# Side-chain swaps in a nanobody designed against FabZ

Target, the 3-hydroxyacyl-[acyl-carrier-protein] dehydratase FabZ from Streptomycetaceae: MNPEFRITSVIPHRHPALLVDRLGEVEPGKHLTAYKAVSVAEPAYRGLAQGAAQEYAYPASMMLESWAQAALLLACWERPNPDVRTGQVTLGAGVRDARVLGSVYPGSVLVHEVTLVRDLGDTVVTRGSSSVDGRRVLEVEQLTFALRPAAELESLAEAAVLASP

Starting nanobody (VHH): QVQLQESGGGLVQPGGSLRLSCAASGTIISRSIMGWYRQAPGKERELVASISFLGFIEYAESVEGRFTISRDNVKNTLYLQMNSLKPEDTAMYYCRDFNYGSWGQGTQVTVSS

Backbone model:
Amino acid sequence: MNPEFRITSVIPHRHPALLVDRLGEVEPGKHLTAYKAVSVAEPAYRGLAQGAAQEYAYPASMMLESWAQAALLLACWERPNPDVRTGQVTLGAGVRDARVLGSVYPGSVLVHEVTLVRDLGDTVVTRGSSSVDGRRVLEVEQLTFALRPAAELESLAEAAVLASP
Amino acid sequence: QVQLQESGGGLVQPGGSLRLSCAASGTIISRSIMGWYRQAPGKERELVASISFLGFIEYAESVEGRFTISRDNVKNTLYLQMNSLKPEDTAMYYCRDFNYGSWGQGTQVTVSS
Repeated sequence: MNPEFRITSVIPHRHPALLVDRLGEVEPGKHLTAYKAVSVAEPAYRGLAQGAAQEYAYPASMMLESWAQAALLLACWERPNPDVRTGQVTLGAGVRDARVLGSVYPGSVLVHEVTLVRDLGDTVVTRGSSSVDGRRVLEVEQLTFALRPAAELESLAEAAVLASP
Repeated sequence: QVQLQESGGGLVQPGGSLRLSCAASGTIISRSIMGWYRQAPGKERELVASISFLGFIEYAESVEGRFTISRDNVKNTLYLQMNSLKPEDTAMYYCRDFNYGSWGQGTQVTVSS
């Protein structure tokens, strides 16, 4: 892995919305592996009661979002969009047949595998899975991204939130 | 700062309906993972429903088919429509922004005859 391949150079997500920690193998236009370490220190666990073990399951919607960011990394690898105020902003246009197969807890590392299915320019279709210790916990049959110019999607509030330090 | 303000709780008879609202500031709910939690006396706080940035929705089994989560991106407001309410739905309901880990102060829902 090359530490100089920074995730924030490809996608605009920043803390606390950035949910991918590092990259594995990247085959541009084909496949990408990415990693998300699930930590008890994450804002997602803020304010949870002591001793409530079930409350520490990583939310399924956050797991899907983490995978979607890995998919976006692949989709934007050759056309980076690190700043939502300029260029194109990527939206998920739809998810088909996403299945959660297991729970994930702090101390786990999600391994995301993403395959690019189709790139139509303004629409990119991906699929793949996530695993913890070789055990599949998420499968995504299809996630479609729409790429839109920032001017079409911009509201001042949306741009300000994403650009916050 | 993210601020979340719940409203719409109250006392209702079994079988009734309530609509909870969560007005958000300091975050854009259409670009966040948002959810509703509840905590009954003596019990752990539990996830009731969540909606992701992409619109993926998850419900607790105990409320599926009866509760509907939604959002109004113009008003920057999250909703929980609660139908066919049961006494076991009695709890303090909290709005949450998962990305910031922020919680609202809660709104009480009481279902009793």

The target site combines loops (including P16, A17, R46, L48 and P59), helices (including A44, A60, S61, M62, L64 and E65) and strands (including A93, V95, A98, V100 and L143). It is largely nonpolar, with polar groups at S61, E65 and R46. Numbering runs sequentially along each chain and follows no antibody scheme.

All structures and effects here are predicted, and none comes from a binding measurement. Each trial is compared with the parent sequence, the best design so far. The starting nanobody has no reliable placement on the target.

## Trial 1: R96I and Y100W

These two CDR3 swaps together score below the starting sequence and are dropped. Neither design is docked with confidence, so contacts cannot explain the difference.

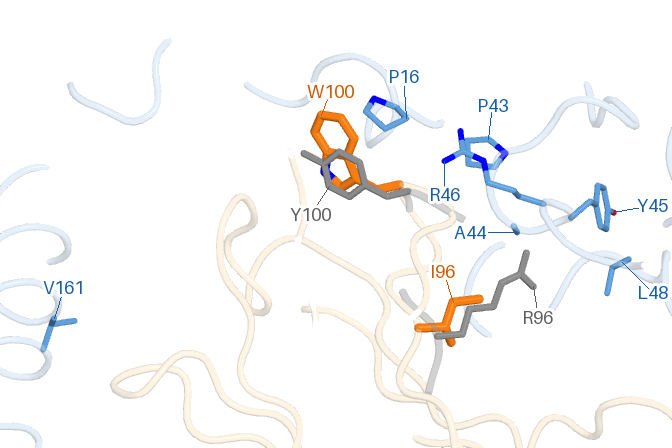
R96I and Y100W, with old side chains in gray, new ones in orange, and target residues including P16, A44 and R46 in blue. Only one of the repeated predictions is pictured each time, with dashes for its possible hydrogen bonds; the description keeps to bonds found in a majority of the models.

## Trial 2: S50N and R96F

Predicted affinity increases with S50N in CDR2 and R96F in CDR3, and both enter the parent sequence. A defined binding mode emerges, with F96 resting against target A44 and N50 grazing target S61. An aromatic ring plausibly suits alanine's methyl group better than a charged arginine does, although this trial does not separate the swaps.

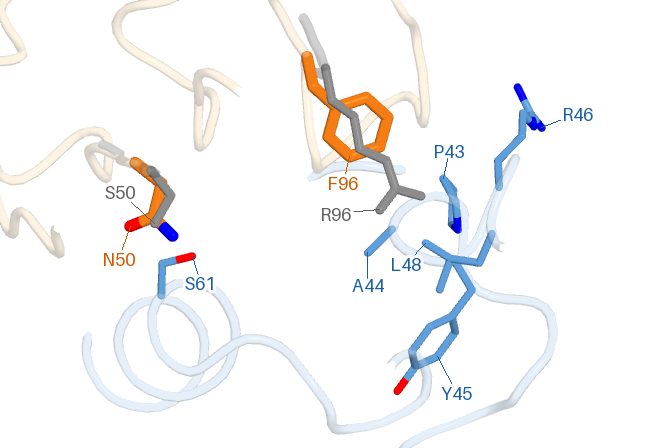
R96F and S50N with target residues including A44, R46 and S61.

## Trial 3: F98L

The calculation favors F98L in CDR3, and it is kept. Like phenylalanine, leucine makes a main-chain hydrogen bond to the backbone of target A44 and contacts target P59, but it also reaches target M62. The branched side chain appears to fit this nonpolar patch well enough to offset a lost backbone hydrogen bond between binder Y100 and target R46.

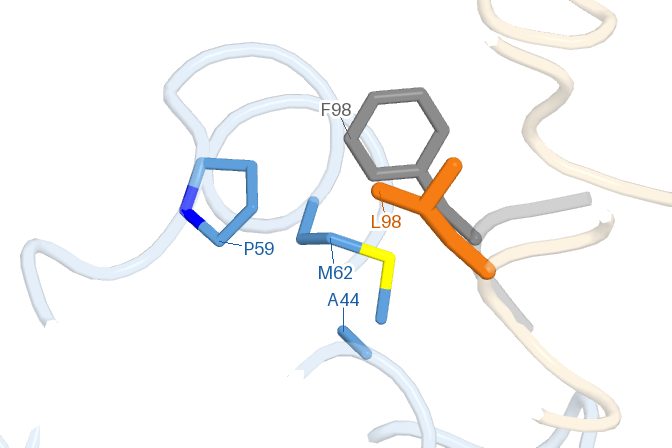
F98L beside target A44, P59 and M62.

## Trial 4: F53S

F53S in CDR2 scores below the parent sequence and is not adopted. The ring lying against target E65 gives way to a hydroxyl that hydrogen-bonds to it, and the nanobody shifts. Binder F56 gains target V95, but binder E44, F96 and L98 lose their packing with target A49, A44 and P59, respectively. These losses probably outweigh the new bond.

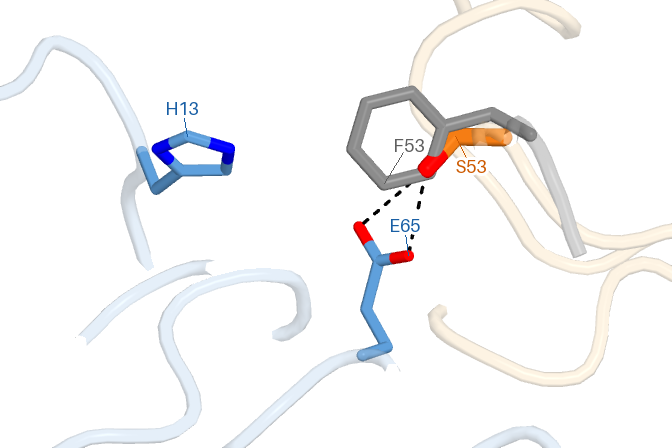
F53S with target H13 and E65.

## Trial 5: Y100P

Predicted affinity decreases sharply with Y100P in CDR3, so tyrosine stays. Y100 lies against target P16, whereas the variant cannot be placed reliably. Proline removes the aromatic surface and restricts the backbone, and either could unsettle the loop.

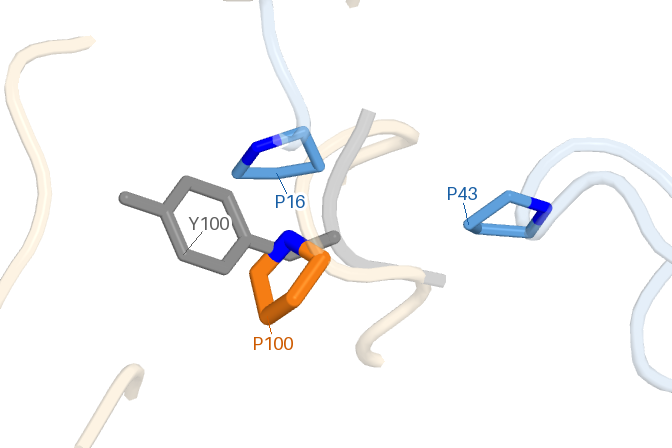
Y100P superimposed on the parent pose, near target P16 and P43.

## Trial 6: F56S and G101N

The pairing of F56S in CDR2 with G101N in CDR3 is strongly disfavored and is discarded. In the parent, F56 covers target S61 and L64, and the G101 backbone hydrogen-bonds to target R46. The variant has no dependable binding mode, perhaps through loss of hydrophobic bulk, of glycine's flexibility, or of both.

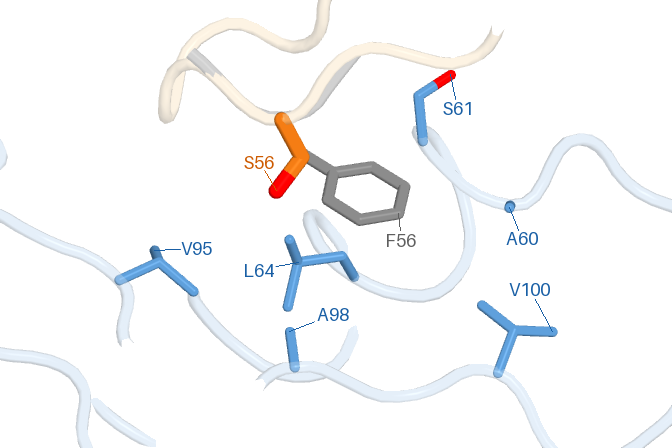
F56S overlaid on the parent pose, with target residues including S61, L64 and V95.

## Trial 7: N50K and L54T

With N50K and L54T in CDR2, the design scores far below the parent sequence, which stands. Parent N50 only brushes target P59 and S61, as L54 does target E65, A68, A93 and L143, yet the variant's placement becomes uncertain. Lysine may be too long for its position, or threonine too polar for its mostly hydrophobic neighbors.

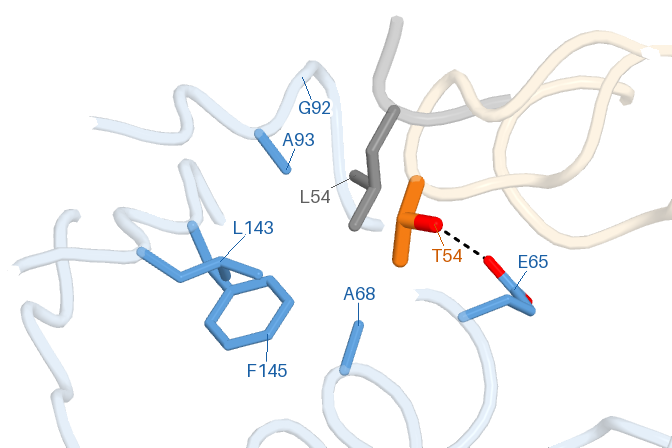
L54T among target residues including E65, A68, A93 and L143.

## Trial 8: N99Y and Y100R

The calculation strongly disfavors N99Y with Y100R, and neither is kept. Both original CDR3 residues lean on target P16, and N99 also hydrogen-bonds to its backbone. No convincing complex remains after the swaps. Added bulk at 99 or charge at 100 may be poorly tolerated beside this target loop.

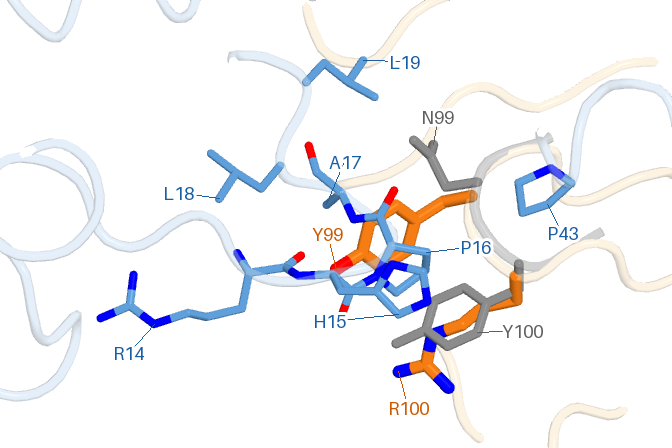
N99Y and Y100R placed on the parent pose, with target R14 through L19 and P43.

## Trial 9: F96V and Y100I

F96V and Y100I together cause a large decrease in predicted affinity and are rejected. The parent's rings meet target A44 and P16, respectively, while the variant lacks a trustworthy pose. Shorter, β-branched side chains may fail to span those gaps, though the share of each swap is unknown.

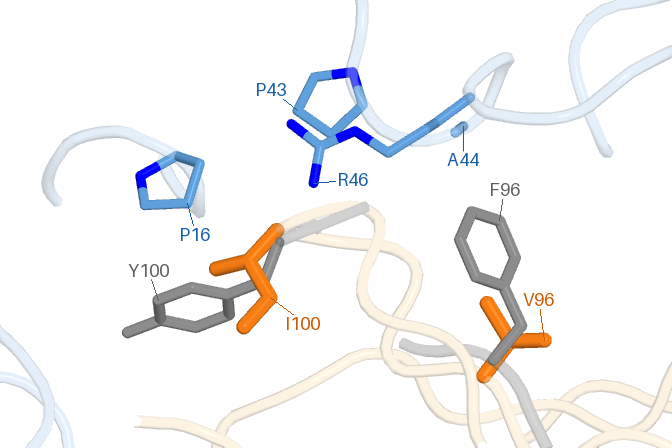
F96V and Y100I with target P16, P43, A44 and R46.

## Trial 10: N99S

N99S scores about level with the parent sequence, which is retained. Asparagine's packing and hydrogen bond at target P16 give way to glancing contacts with target P16 and P43. This suggests that the hydrogen bond brings little net benefit.

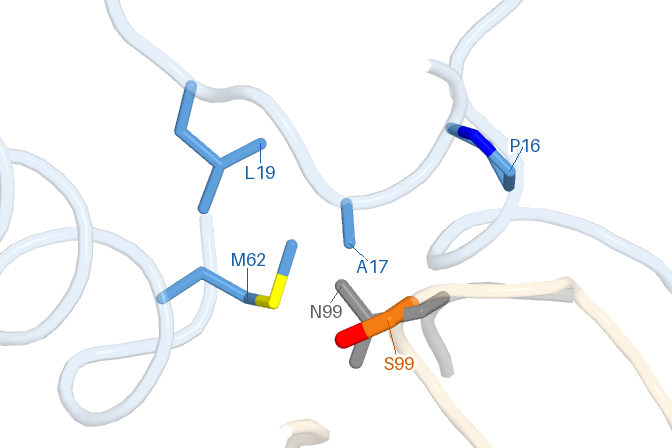
N99S near target P16, A17, L19 and M62.

## Trial 11: F53S and N99T

Combined, F53S and N99T score above the parent sequence, and both are carried forward. S53 again replaces ring packing with a hydrogen bond to target E65. T99 gives up asparagine's contacts with target P16 and settles against target A17.

Since F53S alone is disfavored against this same parent, N99T makes the difference, at least alongside S53. Threonine's methyl group may offer target A17 a small nonpolar partner that asparagine and serine lack.

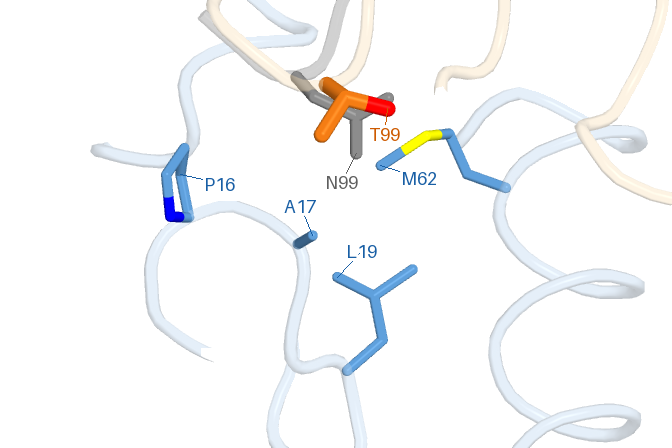
N99T with target P16, A17, L19 and M62.

## Trial 12: N50S

Predicted affinity increases when N50S restores the starting residue, and the parent sequence takes it up. Both side chains hydrogen-bond to target S61, but the smaller serine seems to let CDR2 sit closer. Binder S52 now meets target S61, binder F56 meets target A60, and the hydrogen bond from binder E58 moves from the backbone of target S61 to that of A60. The result hints that R96F drove the gain in trial 2, although the background differs.

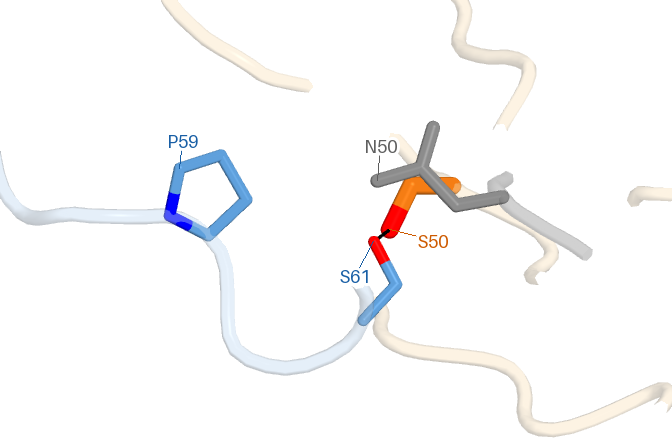
N50S beside target P59 and S61.

## Trial 13: T99N

The reversal T99N scores far below the parent sequence, so threonine remains. Asparagine still touches target A17, but the nanobody moves, separating binder L54 from target V95 and binder W103 from target L48. Threonine's shape may therefore help set the orientation of the whole binder.

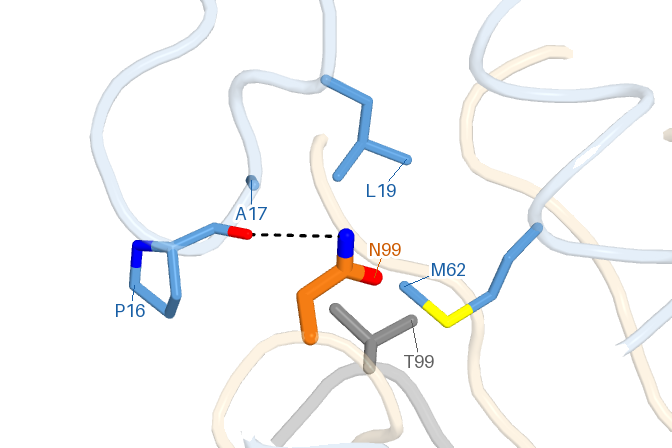
T99N near target P16, A17, L19 and M62.

## Trial 14: S52D and F96N

S52D with F96N is heavily disfavored by the calculation and is set aside. Where S52 rests on target S61, D52 brings a negative charge close to target E65. N96 holds no stable contact in place of the ring on target A44. In the shifted pose, binder L54 gains target A68, but binder S50 loses its bond to target S61 and binder F56 leaves target A60 and S61. Repulsion and lost packing may both contribute.

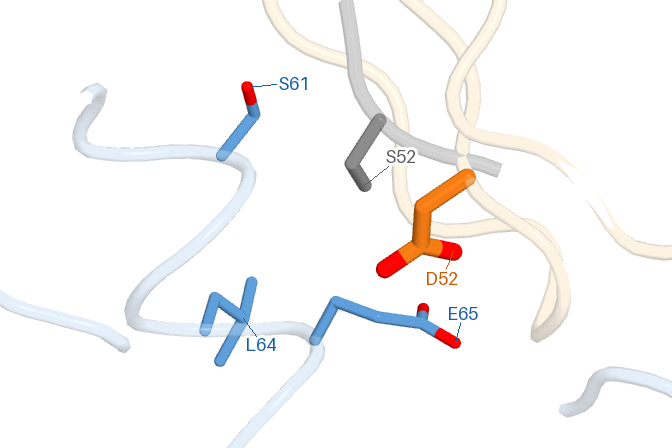
S52D with target S61, L64 and E65.

## Trial 15: L98F

Predicted affinity decreases with L98F, and leucine is retained. Both residues contact target A44, P59 and M62 and keep the backbone bond to A44, so local contacts do not explain the result. Elsewhere, binder T99 gains target P16, binder F56 loses target S61, and binder E44 approaches the similarly charged target E55. The larger ring may carry an indirect cost.

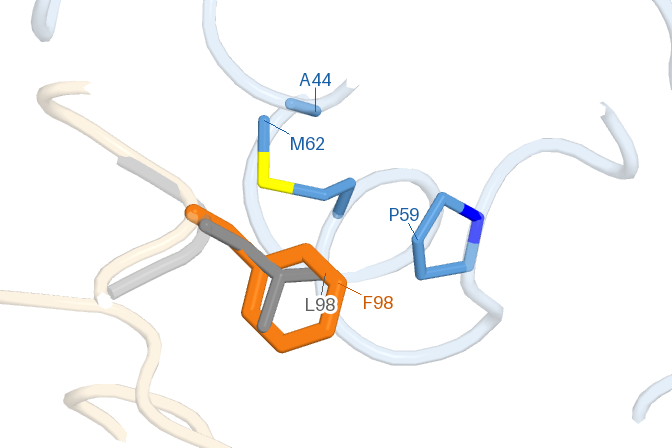
L98F beside target A44, P59 and M62.

## Trial 16: I33A and L54V

The calculation favors I33A in CDR1 together with L54V in CDR2, and both join the parent sequence. A33 keeps isoleucine's contacts with target S61 and E65 but releases M62. V54 keeps leucine's contacts with target V95 and L143, adds A93, and forms a main-chain hydrogen bond with the backbone of V95.

In addition, binder S53 gains a backbone hydrogen bond to target E65, binder Y100 reaches target A17, and binder F56 exchanges target S61 for V100. Smaller side chains may allow a closer approach to the target strands, though neither swap is tested alone.

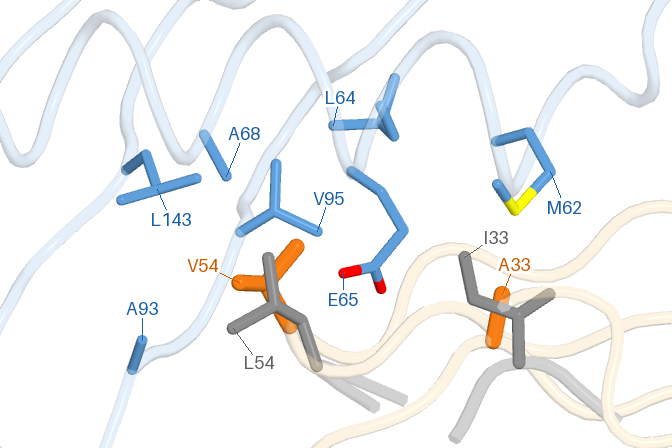
I33A and L54V with target residues including M62, E65, A93, V95 and L143.

## Trial 17: S53R

S53R scores far below the parent sequence and is not kept. Serine hydrogen-bonds to target E65 through both side chain and backbone, whereas the arginine variant has no well-defined placement. Despite its complementary charge, arginine is probably too large to preserve that close geometry.

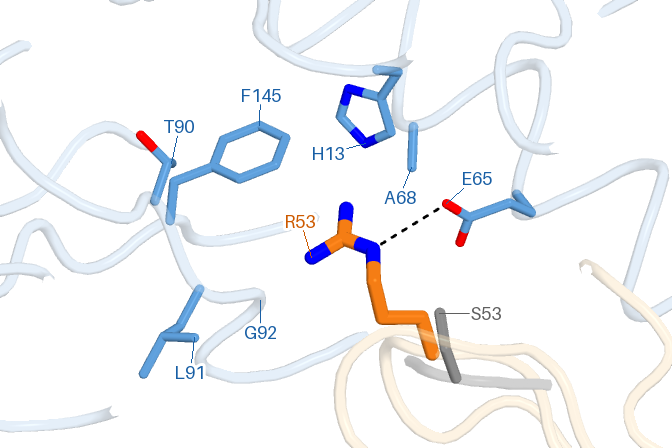
S53R with target residues including H13, E65, A68 and F145.

## The final design

The best sequence overall comes from trial 16: QVQLQESGGGLVQPGGSLRLSCAASGTIISRSAMGWYRQAPGKERELVASISSVGFIEYAESVEGRFTISRDNVKNTLYLQMNSLKPEDTAMYYCFDLTYGSWGQGTQVTVSS

It carries I33A, F53S, L54V, R96F, F98L and N99T, scores far above the start, and has a confidently predicted interface.

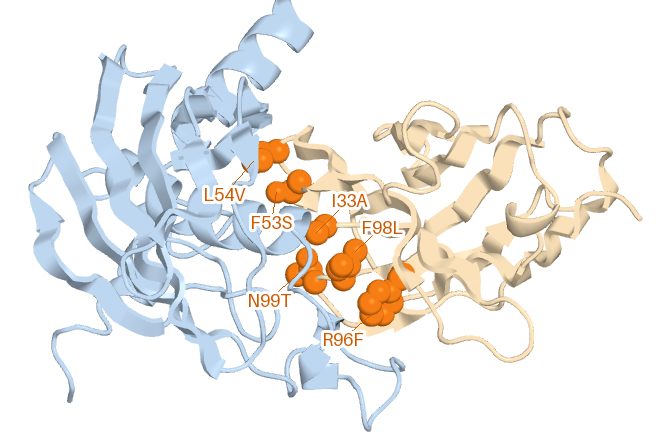
The final complex, with the target in pale blue, the binder in pale orange, and side chains that differ from the start as orange spheres.

## What this target wants from a binder

Around target S61 and E65, the predictions favor small binder residues: alanine at 33 and serines at 50, 52 and 53, with S50 and S53 supplying hydrogen bonds. Toward the strands they favor hydrophobic ones, with V54 pairing with the backbone of target V95 and F56 covering target A60, L64, A98 and V100. Context matters, since S53 is favored only alongside T99, and A33 and V54 are supported only as a pair.

In CDR3, the predictions favor aromatic F96 on target A44, aliphatic L98 on target P59 and M62, compact T99 on target A17, and aromatic Y100 on target P16 and A17. The backbones of L98 and G101 bond to target A44 and R46. From the binder framework, Y37 and R45 contact target L48, and W103 bonds to the backbone of target R46.

The calculation disfavors arginine at binder position 53, proline at 100, and a return to phenylalanine at 98 or asparagine at 99. Paired swaps also argue, less directly, against an acid near target E65, lysine at 50, and removing the rings at 56, 96 and 100.